# Side-chain replacements in a nanobody against a DUF2790 protein

The target was a DUF2790 domain-containing protein from Gammaproteobacteria.

Target sequence: MSLRYLPGLSLLLAATAQAATPVPVYHYGMPVDVARVLQLSEPASDTCEVVLASMVYVDSAGRQHSLQYLKLARVCTDRG

Starting nanobody, numbered sequentially rather than by an antibody scheme: EVQLVESGGGVVQPGGSLRLSCAASGFSLSLLKMYWYRQAAGIERELIASITPSGSTEYVDSVKGRFTISRDNSENTMYLQMNSLRAEDTGLYYCASVLGYVRGNRLKPSTYWGQGTLVTVSS

In silico complex, binder last:
């Protein structure tokens, strides 16, 4: 009984196979193959701070990806 | 306001130790790869150490075993512990981070620097 996979144990193994891949965060030197940017988004910020922006892009093989990157909020340049 | 503020520089004899601090505001250090650079007079600045968000560290050979980079996320501060200091370690020490900038279909690095803290190693 306890020496074999039970239906419940098989379900646990299937749950581990569903692990989602988190969206990577850009770092300097990271190889990024961008052929075309589809979308840029960032959290709204009323203060000058670094925000975590997102880019949806297509690589040279035509595959779509998402990548996060840290940037200065737009308000940092509007203060002048 | 986004700032990186270095401190802890000073005058020390060869063989001595200093601990530099880099206090960040306007972002969390835990999200970025962080760097220490130094610049001696008449020379371009040199990368000496880095720490990734996951905590992995890298050092140039000239400081390995003598310098240790670390960070304290609760204080939003990065440190550089410098031991066994030598005259050639004299210079202006900067902390830095590299942000992203997207223009057209290109993602470009954009380096953000602190003001620097001076380390002088002399007998």
């Amino acid at each position: 009984m306890s020496l074999r996979y039970l239906p419940g144990l098989s379900l646990l193994l299937a749950a581990t196979a569903q692990a989602a891949t988190p969206v990577p965060v850009y770092h300097y030197g990271m190889p990024v193959d961008v052929a075309r940017v589809l979308q840029l988004s960032e959290p709204a910020s009323d203060t000058c701070e670094v925000v975590l922006a997102s880019m949806v892009y297509v690589d040279s093989a035509g595959r779509q990806h998402s990548l996060q990157y840290l940037k200065l909020a737009r308000v940092c340049t509007d203060r002048g | 306001e986004v700032q990186l503020v270095e401190s802890g520089g000073g005058v020390v004899q060869p063989g001595g130790s200093l601990r530099l601090s880099c206090a960040a505001s306007g972002f969390s250090l835990s999200l970025l790869k962080m760097y220490w650079y130094r610049q001696a007079a008449g020379i371009e600045r040199e990368l000496i150490a880095s720490i990734t968000p996951s905590g992995s560290t890298e050092y140039v050979d000239s400081v390995k075993g003598r310098f240790t980079i670390s960070r304290d996320n609760s204080e939003n501060t990065m440190y550089l512990q410098m031991n066994s200091l030598r005259a050639e370690d004299t210079g202006l020490y900067y902390c830095a981070s590299v942000l992203g900038y997207v223009r057209g279909n290109r993602l470009k690095p954009s380096t953000y620097w602190g003001q620097g803290t001076l380390v002088t190693v002399s007998s």

All structures and binding effects described here were predicted by computation, not measured in a laboratory.

## CDR3 and the target's strands

The first design, N105G in the nanobody's CDR3, was a far poorer predicted binder than its parent, the starting sequence. N105 had rested against target A35 and R36 and hydrogen-bonded to the backbone of target V37. Glycine has no side chain to do this and makes a loop more flexible. Either effect may have mattered, but the new complex could not be modelled with confidence.

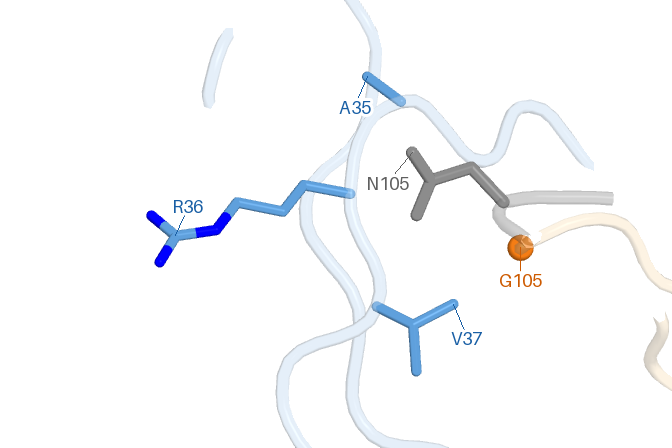
N105G beside target A35, R36 and V37, with the old side chain in gray, the new residue in orange and the target's residues in blue. The close-ups each come from a single predicted structure, whose polar contacts are dashed; the text follows the consensus of the predictions, so the two can differ.

Combining V102F and N105R in CDR3 made the nanobody much less likely to bind, by the model. In the parent, V102 sat in a hydrophobic patch formed by target L40, M55 and Y69, while N105 held the target backbone at V37. Both replacements added bulk and could have crowded these sites. No reliable arrangement emerged, and their effects could not be separated.

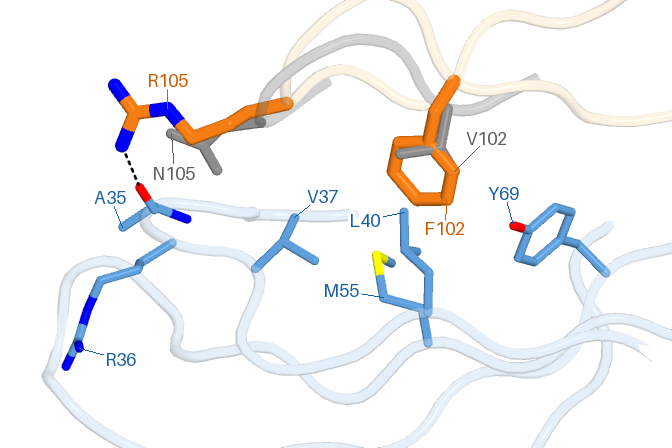
V102F and N105R with target A35, R36, V37, L40, M55 and Y69.

The CDR3 replacement L99I gave a far poorer predicted binder. L99 had lain against target V50, L70, K71 and L72. Isoleucine is just as large and similarly hydrophobic, but it branches closer to the backbone, so the site probably depended on leucine's shape. The variant's placement was too uncertain to show which contacts suffered.

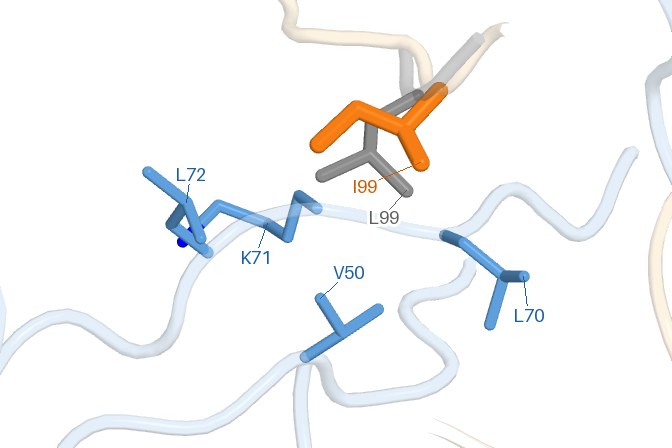
L99I among target V50, L70, K71 and L72.

## The base and body of CDR3

With Y112M, at the end of CDR3, the nanobody was more likely to bind, by the model, and this design became the parent. Neither tyrosine nor methionine made a lasting contact with the target, and a backbone hydrogen bond between binder G26 and target V50 was lost. The contacts therefore did not explain the gain, although an indirect effect on the loop's conformation was possible.

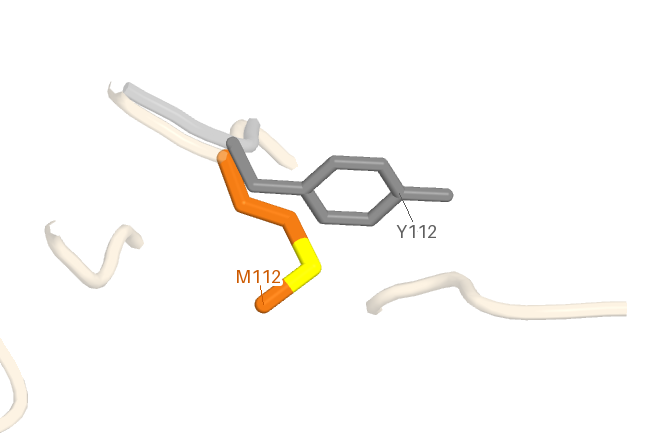
Y112M, with no target residue near enough to be drawn.

G100V, in CDR3, was a poorer predicted binder than the new parent. Valine retained glycine's backbone hydrogen bond with target L70 and added side-chain contact with target Y26 and Y69. Elsewhere, binder V2 reached target V50, but binder L99 lost target K71 and binder L107 lost target Y69. The added nonpolar surface may have come at some cost to the fit of the surrounding loop.

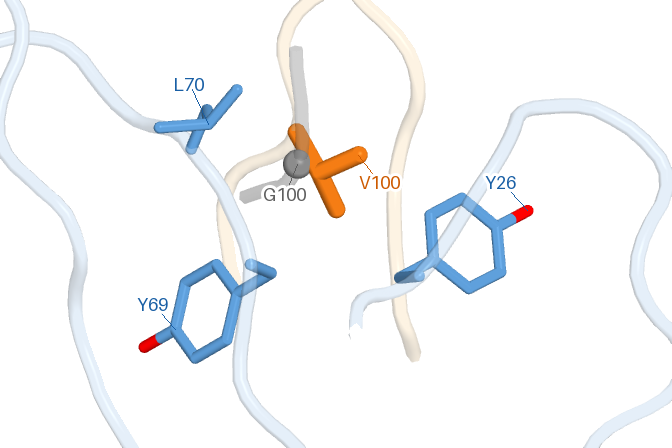
G100V with target Y26, Y69 and L70.

The design carrying V102L was, by the model, far less likely to bind. Leucine still met target L40 and M55 but lacked valine's contact with target Y69. Nearby, binder N105 no longer lay against target A35 and R36, and its hydrogen bond moved from the backbone of target V37 to that of A35. The longer side chain appeared to have shifted this stretch of CDR3 out of place.

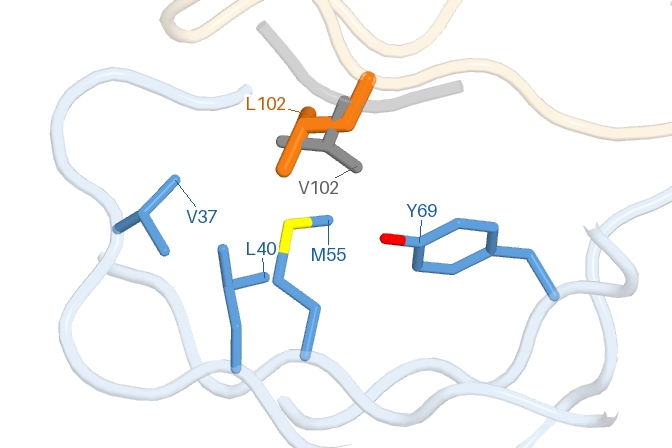
V102L with target V37, L40, M55 and Y69.

L31R in CDR1 and P109F in CDR3 together produced a much poorer predicted binder. Arginine kept leucine's contact with target L70, whereas phenylalanine lay against target Y26 instead of Y28, which proline had touched. Binder V102 also lost target M55, and binder N105 drew away from target A35 and R36. Removing proline's constraint could have reshaped the loop, and a charge may have been unwelcome beside target L70, but neither replacement was tested alone.

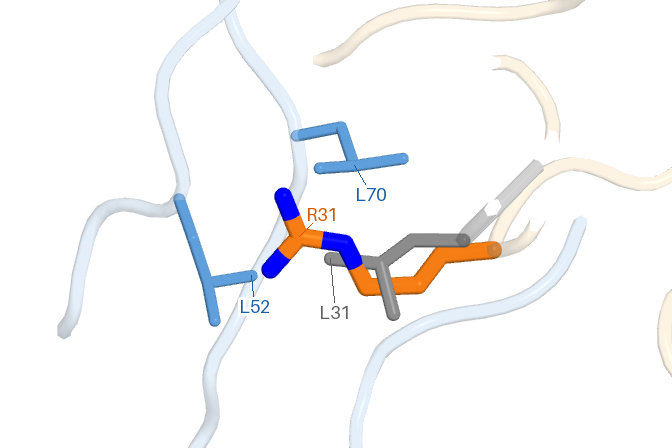
L31R beside target L52 and L70.

N105G, now made in the parent carrying M112, again left the nanobody far less likely to bind, by the model. Glycine only grazed target V34 and V37, where asparagine had contacted target A35 and R36 and bonded to the V37 backbone. The same result in two backgrounds suggested that the side chain at binder position 105 anchored this part of the loop.

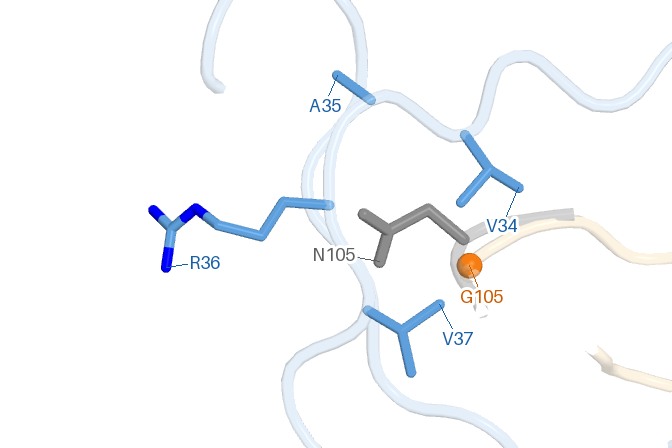
N105G with target V34, A35, R36 and V37.

Pairing G100T with S110R in CDR3 yielded a better predicted binder, and both replacements were carried forward. Threonine preserved the backbone hydrogen bond with target L70 and added contact with target Y26 and Y69. Arginine formed a salt bridge with target D78, where serine had lacked a stable partner. Binder N105 also gained a hydrogen bond to the backbone of target A35, while binder L107 lost target Y69.

Valine at binder position 100 had reached the same tyrosines and fared worse, so touching them was evidently not sufficient. The benefit could have come from threonine's hydroxyl group, the new charge or both.

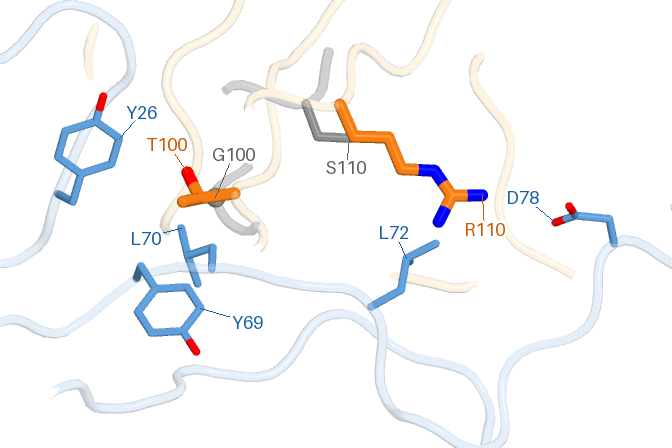
G100T and S110R with target Y26, Y69, L70, L72 and D78.

## The middle of CDR3

L107W was a far poorer predicted binder than the parent it was made from. Leucine had contacted target Y26, V32 and M55, and tryptophan extended this footprint to target V34, L67 and Y69. Binder L32 gained target V50, and binder P109 gained target Y26. However, binder T100 lost target Y26, binder V102 lost target M55, and binder N105 lost its hydrogen bond to target A35. The large ring seemed to win its contacts by displacing its neighbors.

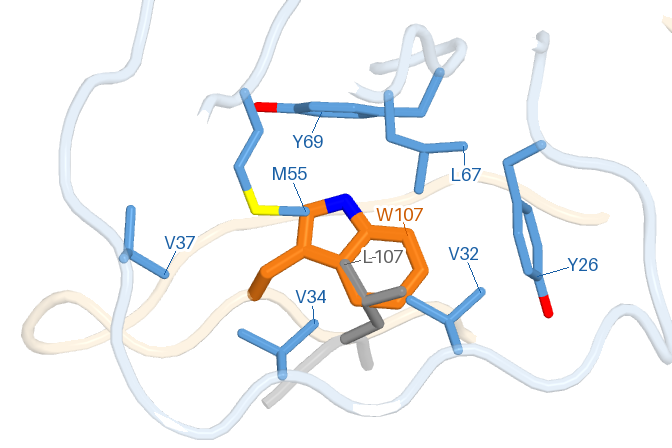
L107W among target Y26, V32, V34, V37, M55, L67 and Y69.

Repeating V102L in the parent carrying T100 and R110 made binding less likely, by the model. As before, leucine kept target L40 and M55 but gave up Y69. Binder N105 moved against target V34, losing its contact with target R36 and its hydrogen bond to target V37. This recurring pattern suggested that the compact valine let binder positions 102 and 105 engage the target at the same time.

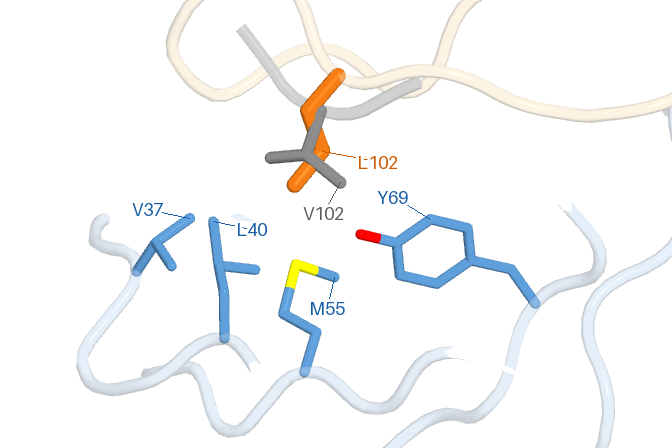
V102L beside target V37, L40, M55 and Y69.

The N105D design was about as likely to bind as the parent, by the model, and was not retained. Aspartate kept the contact with target R36 and the hydrogen bond to the V37 backbone, but not asparagine's interactions with target A35. Set against the glycine designs, this implied that a short polar side chain able to reach target V37 mattered more than the hold on A35, and that a negative charge was tolerable.

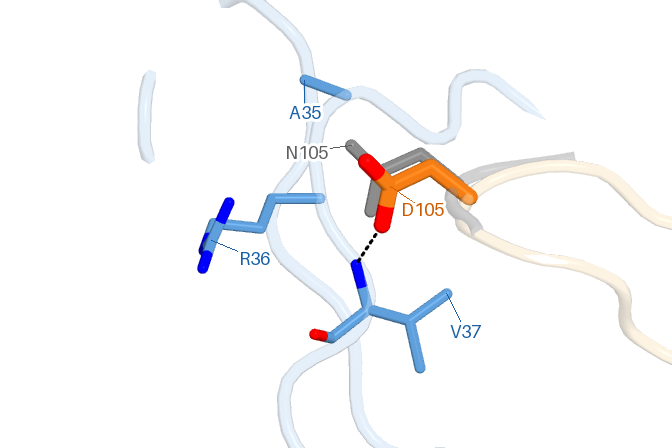
N105D with target A35, R36 and V37.

Y101A gave neither a better nor a poorer predicted binder, so the parent kept its tyrosine. The ring had leaned on target K71, whereas alanine made no persistent contact. Since so large a side chain could be removed with little effect, that interaction probably contributed little.

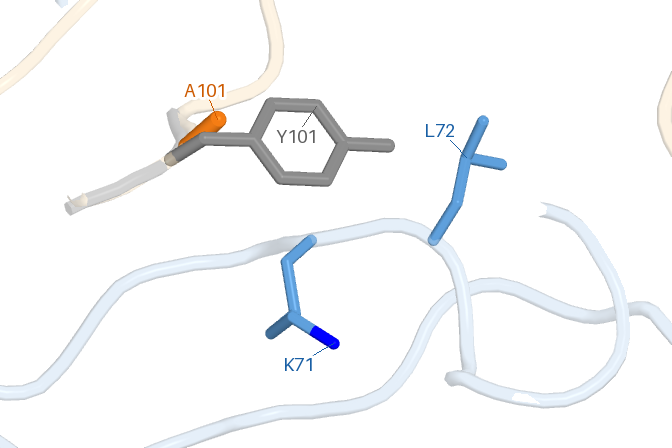
Y101A near target K71 and L72.

## CDR1 and the N terminus

The CDR1 replacement F27L made a better predicted binder, which became the parent. Leucine touched target V50 just as phenylalanine had, and the differences arose around it. Binder E1 formed a backbone hydrogen bond with target C48, and the one between binder G26 and target V50 returned. The smaller hydrophobic side chain may have let the two backbones approach closely enough to pair.

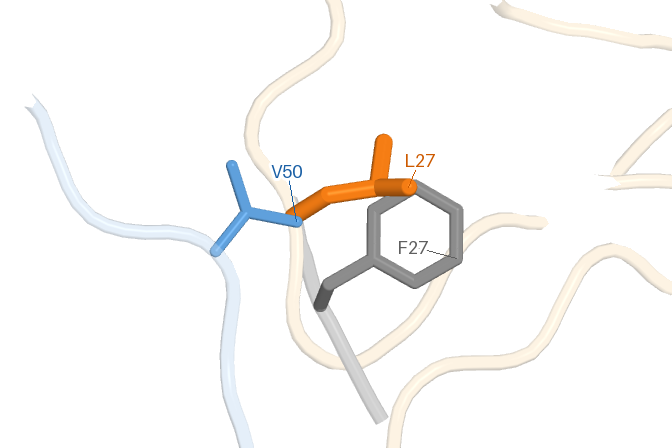
F27L beside target V50.

## The flanks of CDR3

With T100V and R110H together, the nanobody was much less likely to bind, by the model. Valine reproduced threonine's contacts with target Y26 and Y69 and its backbone hydrogen bond with target L70. In this parent, R110 only brushed target R79, with no steady salt bridge to D78, and histidine made similarly faint contact with target L72.

These small differences did not account for the large decline. It was consistent with the earlier result for valine at binder position 100, but the loss of arginine's positive charge could also have contributed.

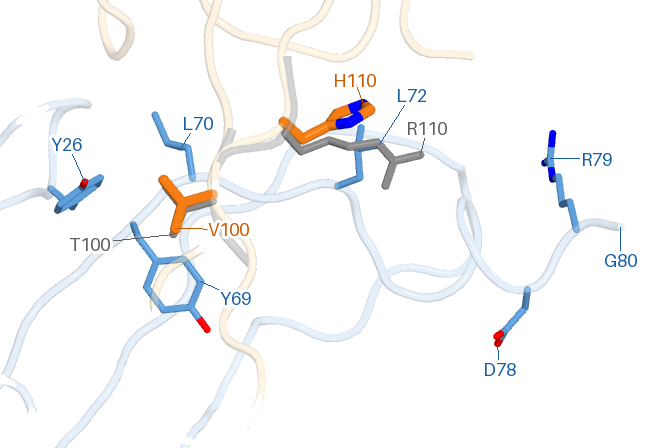
T100V and R110H with target Y26, Y69, L70, L72, D78, R79 and G80.

L107F resulted in a poorer predicted binder. Phenylalanine kept leucine's contacts with target Y26 and M55 and added target V32, L67 and Y69, while binder T100 gained a further hydrogen bond to the backbone of target L70. In exchange, binder L99 lost target K71, and binder N105 lost its hydrogen bond to target A35. Like tryptophan, the aromatic ring covered more of the target but probably strained the fit of the loop.

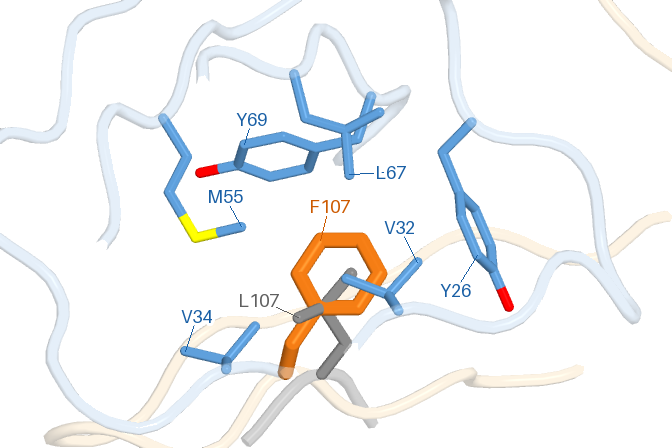
L107F among target Y26, V32, V34, M55, L67 and Y69.

## The whole interface

The best design carried F27L, G100T, S110R and Y112M. It was a far better predicted binder than the starting nanobody, and its interface was modelled with confidence.

Final sequence: EVQLVESGGGVVQPGGSLRLSCAASGLSLSLLKMYWYRQAAGIERELIASITPSGSTEYVDSVKGRFTISRDNSENTMYLQMNSLRAEDTGLYYCASVLTYVRGNRLKPRTMWGQGTLVTVSS

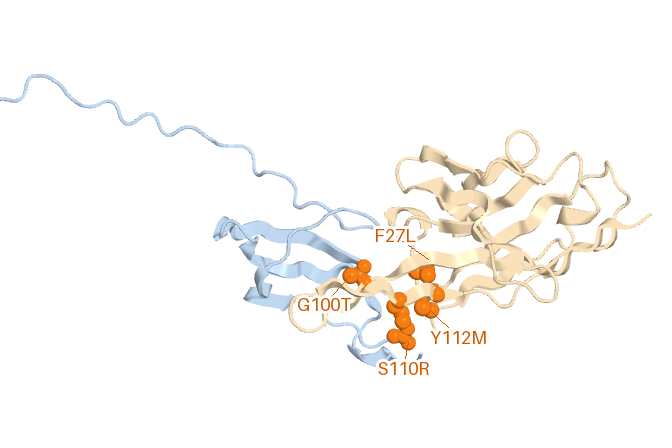
The final complex, with the target in pale blue, the binder in pale orange and the side chains that differ from the start as orange spheres.

The predictions favored a binder that combined backbone hydrogen bonds with closely fitted aliphatic side chains. In CDR3, this meant leucine at 99 against target V50 and L70 to L72, valine at 102 against target L40, M55 and Y69, and leucine at 107 against target Y26 and M55. Binder position 105 called for a short polar residue, asparagine or aspartate, bonded to the backbone of target V37.

In CDR1, leucine was preferred to phenylalanine at 27, where it accompanied backbone pairing with target C48 and V50. Binder T100 and R110 were favored as a pair, and M112 helped without an evident contact. Binder L31 and L32 covered target L70, and binder V98 and P109 covered target Y28, although their individual importance was not established. The ring of binder Y101 appeared dispensable.

The predictions argued against glycine at binder position 105, isoleucine at 99, valine at 100, a longer side chain at 102 and large aromatic rings at 107. Overall, they favored preserving the fit of CDR3 over enlarging side chains to touch more of the target.